# Shaping a minibinder against an IS200-like transposase domain

The starting design was a 65-residue minibinder with three helices, set against a transposase IS200-like domain-containing protein from Acidobacteriota. All structures and binding changes here came from computer prediction, and none was measured at the bench.

Target: MPWGLKRYQHTGQSHFITFSCYHRLPYLSSTSAKQQFELSLEDTRVRYGMPVAGYVVMPEHVHLLVWEPQRSNLATALQSIKQSVSRLLIGGREHFWQKRYYDFNVRAADKFWEKLHYLHQNPVKRGLVKSPEQWTWSSFRHHAFGEIGTVELESHWTALRRERAGIRFELKKDRDATTFGDPGSTKI

Starting design: MEESEEEKNRKIAIMGMIINAFYWAYRRKKPGGSVEEFRKAVKKIFREGVKDPEELEKALEEYLK

The predicted pose of the binder on its target:
């Protein structure tokens, strides 16, 4: 979660993650492959308590914008996603994923917004669709319109749903306050 | 021009993200505040004619003072 714009403090332990299919081959090109990635991301979100701000599933790579997991660590959570997807989709291939991934630690609110915008625009810039709302395997439609998808995303729409259901939300923090890396105080 | 559609979609995404940023700021400043109250303030801001991200940011900053 961002904590306001340029004048709010950093978003805590947030990370912009990129990893690619082996040799950048389009192993995620099918609808079912993209849906499986979303299912694996949501399972990891729940299992590790890893809040997700945004994501996009491209035919040959993914971008995630996430906070540190409440349980275990980011590296283990990311490996869980990668292994879950590979187990179901690898078939007769030797490798599903490229070995290396990119991890950018997002510490400023303006950088957090820049990365979220970047990942939402990626399908447009790659010529897959004309506008970001046309790419359903991303967080764009949720942030723009409040659409509920497979992956639960951190937003005011999600917070409202939790409030109406009597469920409090909190993000992992070093201290008592919550932001978008330090989202406000815990309320349950 | 066709670029205006892409610019419009960019504005929508940016404004959604601004609202989420200020939601977390709202929670810090009003720990007991309800999400319903925050959303009412956002709806009022749009009804008052806010059209772009910079206007929205200023209106939400004022709301949170």
């Amino acid at each position: 979660m961002p904590w306001g714009l340029k004048r709010y403090q950093h978003t805590g332990q947030s990370h912009f993650i990129t990893f690619s299919c082996y040799h950048r081959l389009p192993y995620l090109s099918s609808t079912s492959a993209k849906q499986q990635f979303e299912l694996s991301l949501e399972d990891t979100r729940v299992r590790y308590g890893m809040p997700v701000a945004g994501y996009v599933v491209m035919p040959e790579h993914v971008h995630l914008l996430v906070w540190e997991p409440q349980r275990s660590n980011l590296a283990t959570a990311l490996q869980s996603i990668k292994q879950s997807v590979s187990r179901l989709l690898i078939g007769g291939r030797e490798h599903f994923w490229q070995k290396r991934y990119y991890d950018f630690n997002v510490r400023a609110a303006d950088k957090f917004w820049e990365k979220l915008h970047y990942l939402h625009q990626n399908p447009v810039k790659r010529g897959l669709v004309k506008s970001p709302e046309q790419w359903t395997w991303s967080s764009f439609r949720h942030h723009a319109f409040g659409e509920i998808g497979t992956v639960e995303l951190e937003s005011h729409w999600t917070a409202l749903r939790r409030e109406r259901a009597g469920i409090r939300f909190e993000l992992k923090k070093d201290r008592d306050a919550t932001t978008f890396g330090d989202p406000g105080s815990t309320k349950i | 021009m066709e670029e205006s559609e892409e610019e419009k979609n960019r504005k929508i995404a940016i404004m959604g993200m601004i609202i989420n940023a200020f939601y977390w700021a709202y929670r810090r400043k009003k720990p007991g505040g309800s999400v319903e109250e925050f959303r009412k303030a956002v709806k009022k801001i749009f009804r008052e004619g806010v059209k772009d991200p910079e206007e929205l940011e200023k209106a939400l900053e004022e709301y949170l003072k």

Binder helix 1 supplied most of the interface. Its M17 and A21 lay against target W113, its F22 against target L5 and Y8, and its N20 hydrogen-bonded to target H143 and H156. Helix 2 rested on the target stretch from H156 to R164, while E61 on helix 3 formed a salt bridge with target R7. Each variant changed one binder residue and was compared with the working design, the best found up to that point.

## Contacts across the three helices

E57M, on helix 3, was a far better predicted binder. The glutamate had only grazed target L5, whereas the methionine packed against target W113. The binder shifted, bringing its I14 onto target W113 and H117 and its A21 onto target F112, while its I12 left target F145. A flexible, nonpolar side chain probably suited the tryptophan ring better than a carboxylate did. This variant became the working design.

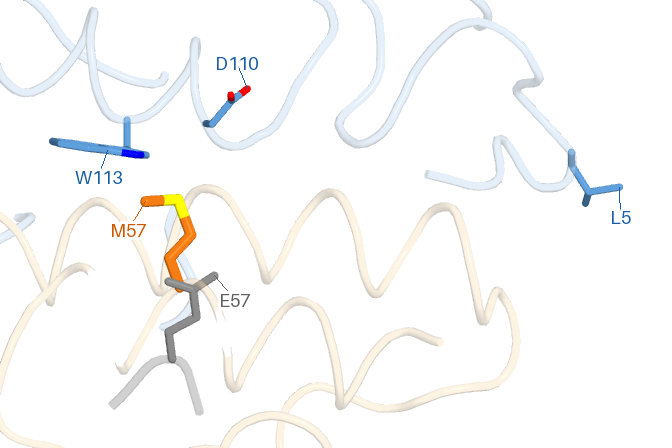
E57M near target L5, D110 and W113, with the old side chain in gray, the new one in orange and target residues in blue. Here and below, any dashes link polar atoms that lie close in one sampled model; the description keeps to bonds found in a majority of the models.

A25R, on helix 1, ranked far worse. The alanine had sat at the edge of target H10 and T11, and the arginine found no stable partner. The pose moved, and binder I14 and I18 lost their hold on target W113. The long side chain may have been too bulky here.

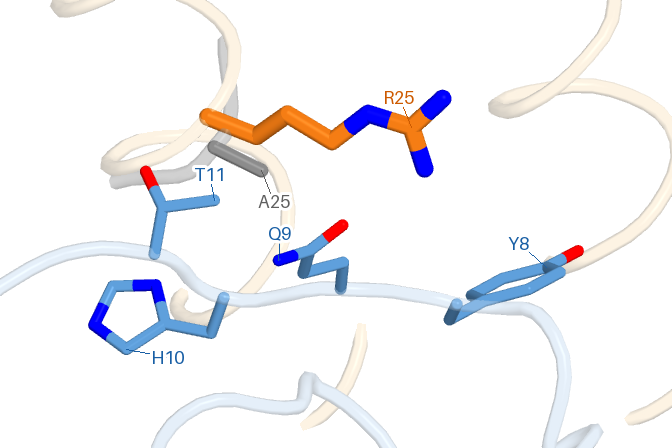
A25R beside target Y8, Q9, H10 and T11.

For R39E, on helix 2, the predicted effect was strongly negative. Like the arginine, the glutamate hydrogen-bonded to target H156 and lay against L160, so the local contacts did not explain the drop. The binder nevertheless shifted, again pulling its I14 and I18 off target W113. The new negative charge may have favored a poorer placement.

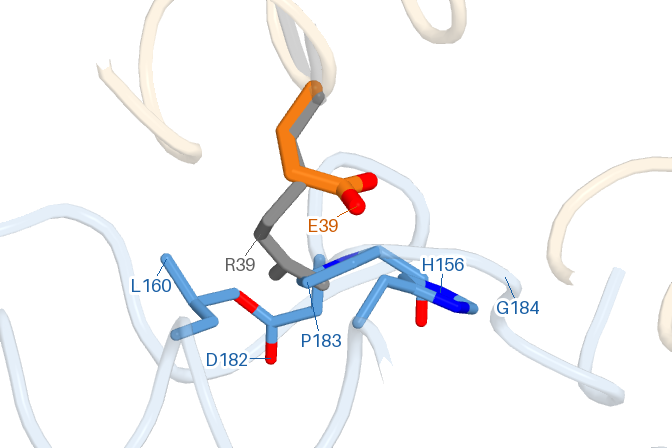
R39E with target H156, L160 and D182, the old binder laid onto the new pose.

## Helix 1 and the loop that follows it

N20T ranked better. The threonine gave up the asparagine's hydrogen bond to target H143 but kept the packing on S155 and the hydrogen bond to the backbone of H156. Elsewhere, binder F22 and A25 reached target Q9, and binder S34 bonded to target E163. A shorter polar side chain apparently let the helix settle while still satisfying the target backbone. T20 joined M57 in the working design.

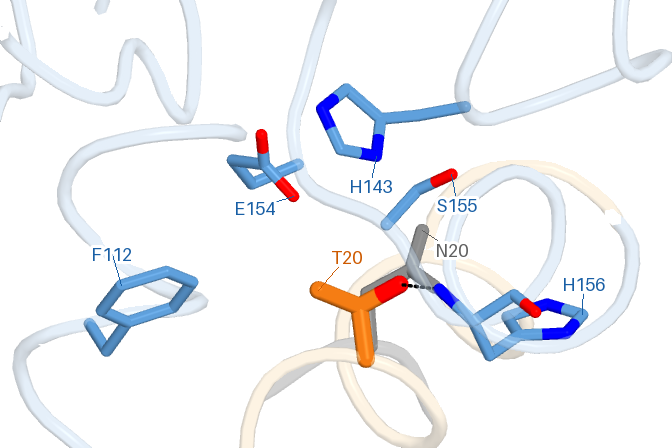
N20T among target F112, H143, E154, S155 and H156.

S34T, in the loop, left the ranking about the same. The serine's hydrogen bond to target E163 dwindled to a glancing contact with threonine, suggesting that this bond contributed little. Serine stayed.

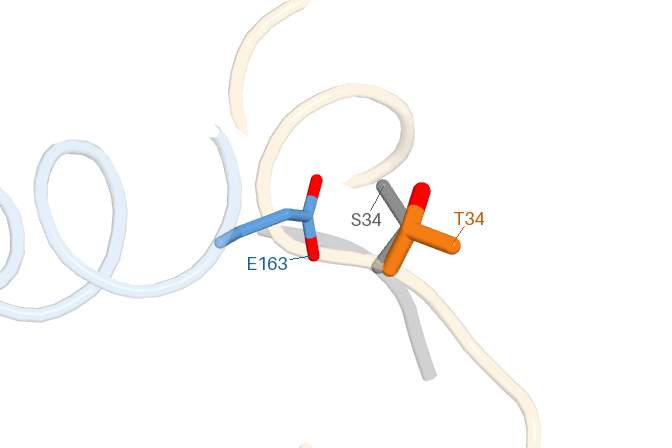
S34T next to target E163.

N9D, early in helix 1, made no real difference to predicted binding. The asparagine had hydrogen-bonded to target E133 and touched F145, while the aspartate merely placed a negative charge near E133. That such a pairing was tolerated suggested a peripheral position. The mutation was not kept.

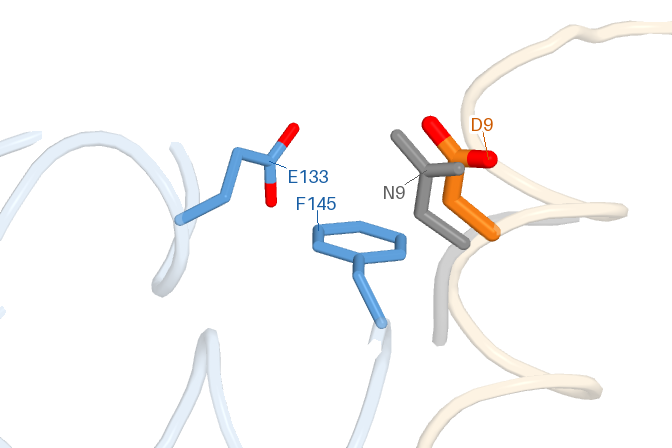
N9D with target E133 and F145.

A21V was a much poorer predicted binder. The alanine had fitted against target A109 and F112, whereas the valine met F112 and W113. The pose shifted, with binder F22 losing target Q9 and A109 and binder W24 losing target T11. In so close a fit, the branched side chain probably acted as a wedge.

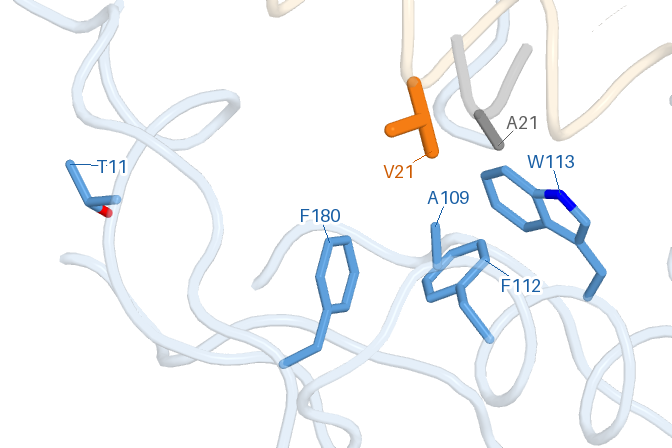
A21V among target T11, A109, F112 and W113.

The predicted effect of G16Q was positive. The glycine had scarcely reached target H143 and H156, but the glutamine packed against A144 and W157 and hydrogen-bonded to H156. It seemed to fill vacant space with both a carbon chain and a polar tip, and glutamine also favors helices more than glycine does. The working design now carried Q16, T20 and M57.

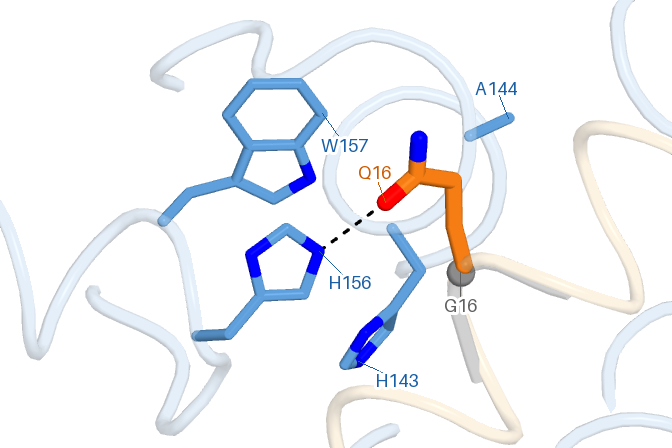
G16Q with target H143, A144, H156 and W157.

## The two ends of helix 1

W24F ranked about level with the working design. The tryptophan had touched target T11, W67, E154, F169 and L171 and donated a hydrogen bond to the E154 backbone. Phenylalanine cannot make that bond, but it stayed against W67 and E154 and reached H10, F112 and S155. The new packing may have offset the losses. Tryptophan was retained.

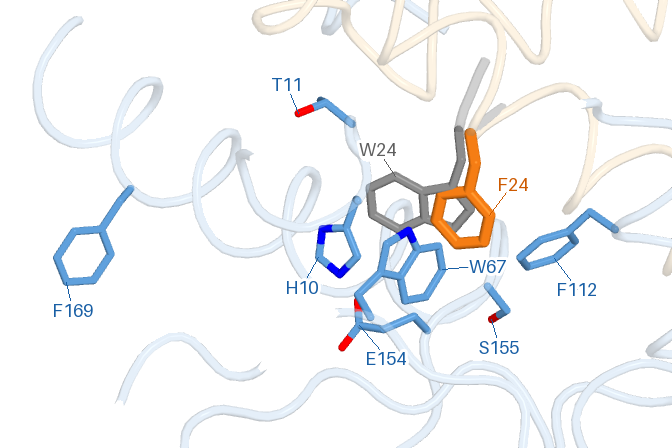
W24F among target H10, T11, W67, F112, E154, S155 and F169.

N9K was neutral in its predicted effect. By now the asparagine had no lasting contact with the target, and the lysine made none either. Position 9 had thus tolerated both charges, and it remained asparagine.

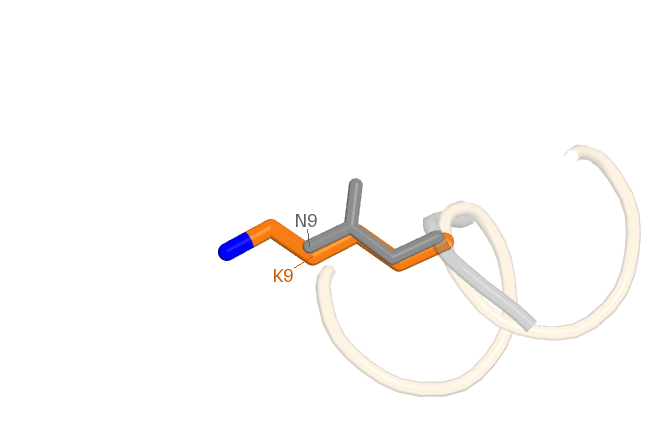
N9K, with no target residue close enough to be drawn.

F22S ranked much worse. The phenylalanine had covered target Q9 and A109, while the serine held on to nothing. The binder moved, its I14 and M17 leaving target H117 and its A21 leaving target A109. The large ring probably braced the helix in a way that a small polar group could not.

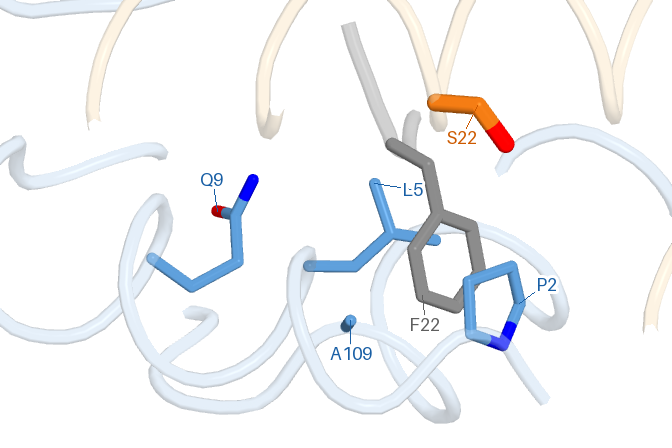
F22S near target P2, L5, Q9 and A109.

With R28K, predicted binding was essentially unchanged. The lysine kept the arginine's salt bridge to target D174 and its packing on H10, but lost the hydrogen bond to H10 and the contact with G12. A long, positive side chain seemed sufficient. Arginine stayed.

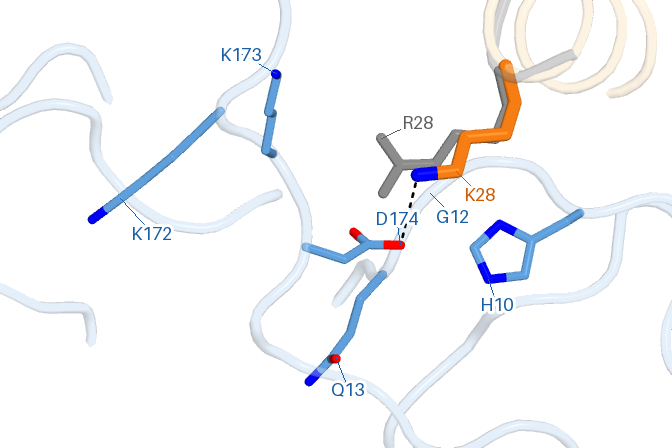
R28K with target H10, G12, Q13 and D174.

## Helix 2 and the core of helix 1

R39L was neither a better nor a poorer predicted binder, and was not adopted. In this working design the arginine only lay against target L160, and the leucine packed on both L160 and H156. Positive charge was apparently dispensable here.

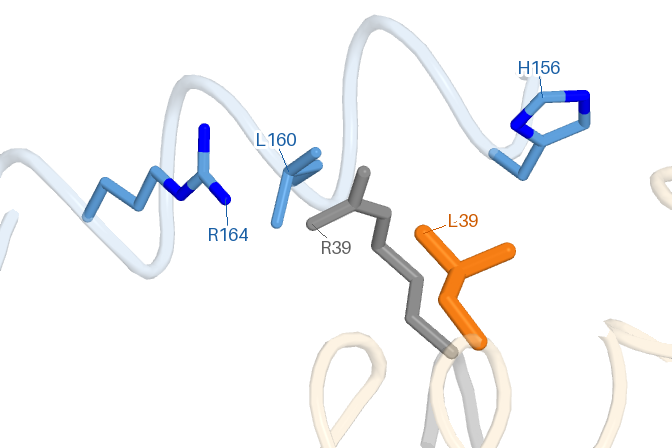
R39L beside target H156, L160 and R164.

A25L had a negative predicted effect. The alanine's contact with target Q9 gave way to leucine packing on Y8, and binder R28 lost its hydrogen bond to target H10 and its contact with G12. Since both arginine and leucine had fared worse at this position, size was the likely problem.

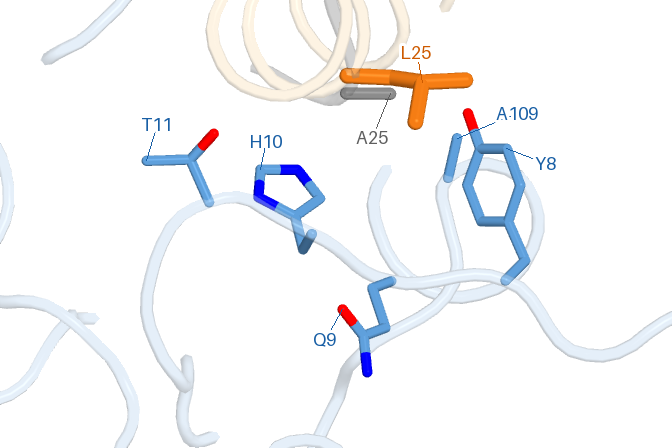
A25L with target Y8, Q9, H10, T11 and A109.

R39H produced no appreciable change in ranking. The histidine preserved the packing on target L160 and added a hydrogen bond to H156. Glutamate had made those same contacts, which pointed to its charge as the liability, although it was tested in an earlier design. Arginine remained in place.

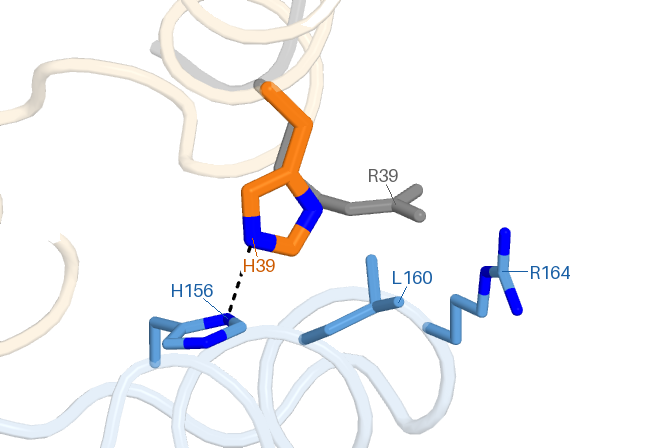
R39H beside target H156, L160 and R164.

I19L was an equally good predicted binder. Both isomers packed against target H156, so the branching of this nonpolar side chain seemed to matter little. Isoleucine was kept.

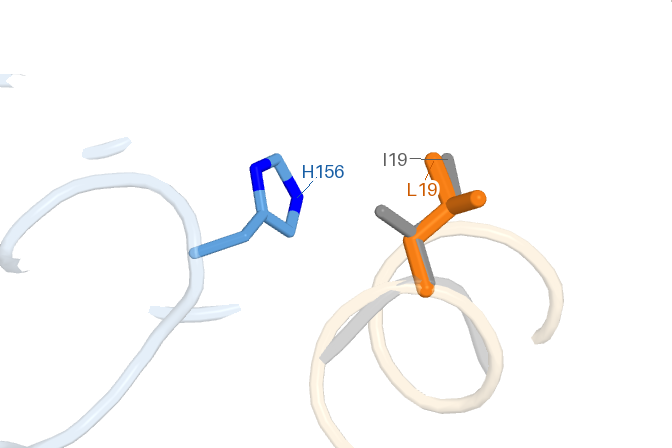
I19L against target H156.

T20V was a far poorer predicted binder. The threonine had rested on target S155 and bonded to the H156 backbone, whereas the valine lay against F112, W113 and L116, with the binder in a different pose. Valine has nearly the shape of threonine but carries a methyl in place of the hydroxyl. Because asparagine had also made the backbone bond, that bond probably helped fix the position of helix 1.

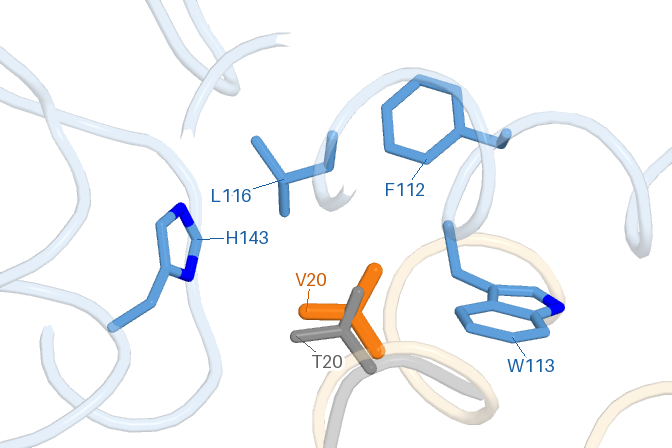
T20V with target F112, W113, L116 and H143, the old binder laid onto the new pose.

## What the target wants from a binder

The best design overall combined E57M, N20T and G16Q. It ranked far better than the start, and its interface was predicted with confidence.

Final design: MEESEEEKNRKIAIMQMIITAFYWAYRRKKPGGSVEEFRKAVKKIFREGVKDPEELMKALEEYLK

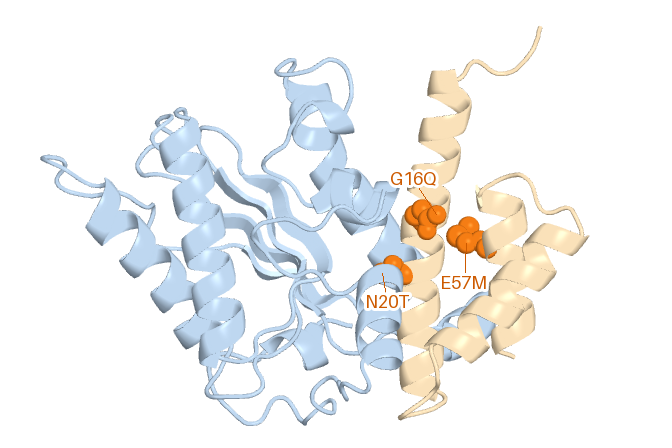
The final complex, with the target in pale blue, the binder in pale orange and the side chains that differ from the start as orange spheres.

The predictions favored nonpolar packing around target W113, supplied by binder I14, I18, A21 and M57, with binder M17 alongside on target L116 and H117. They also favored polar partners for target H156: a short hydrogen-bonding side chain at binder position 20 for its backbone, and a glutamine at 16 that also reached target A144 and W157. Toward target Q9 and A109, the preferred arrangement was a large ring at binder position 22 with small alanines at 21 and 25.

Other binder positions allowed more freedom. Position 24 accepted either aromatic residue tried, 28 either arginine or lysine opposite target D174, and 19 either isoleucine or leucine. Position 39 took arginine, leucine or histidine against target L160, and the mutations at 9 and 34 mattered little.

The predictions argued against added bulk at binder positions 21 and 25, a small polar residue at 22, an acid at 39, and a side chain at 20 that cannot hydrogen-bond. Every large predicted loss came with a change of pose, so a mutation was best judged by its effect on the whole interface as well as by its own contacts.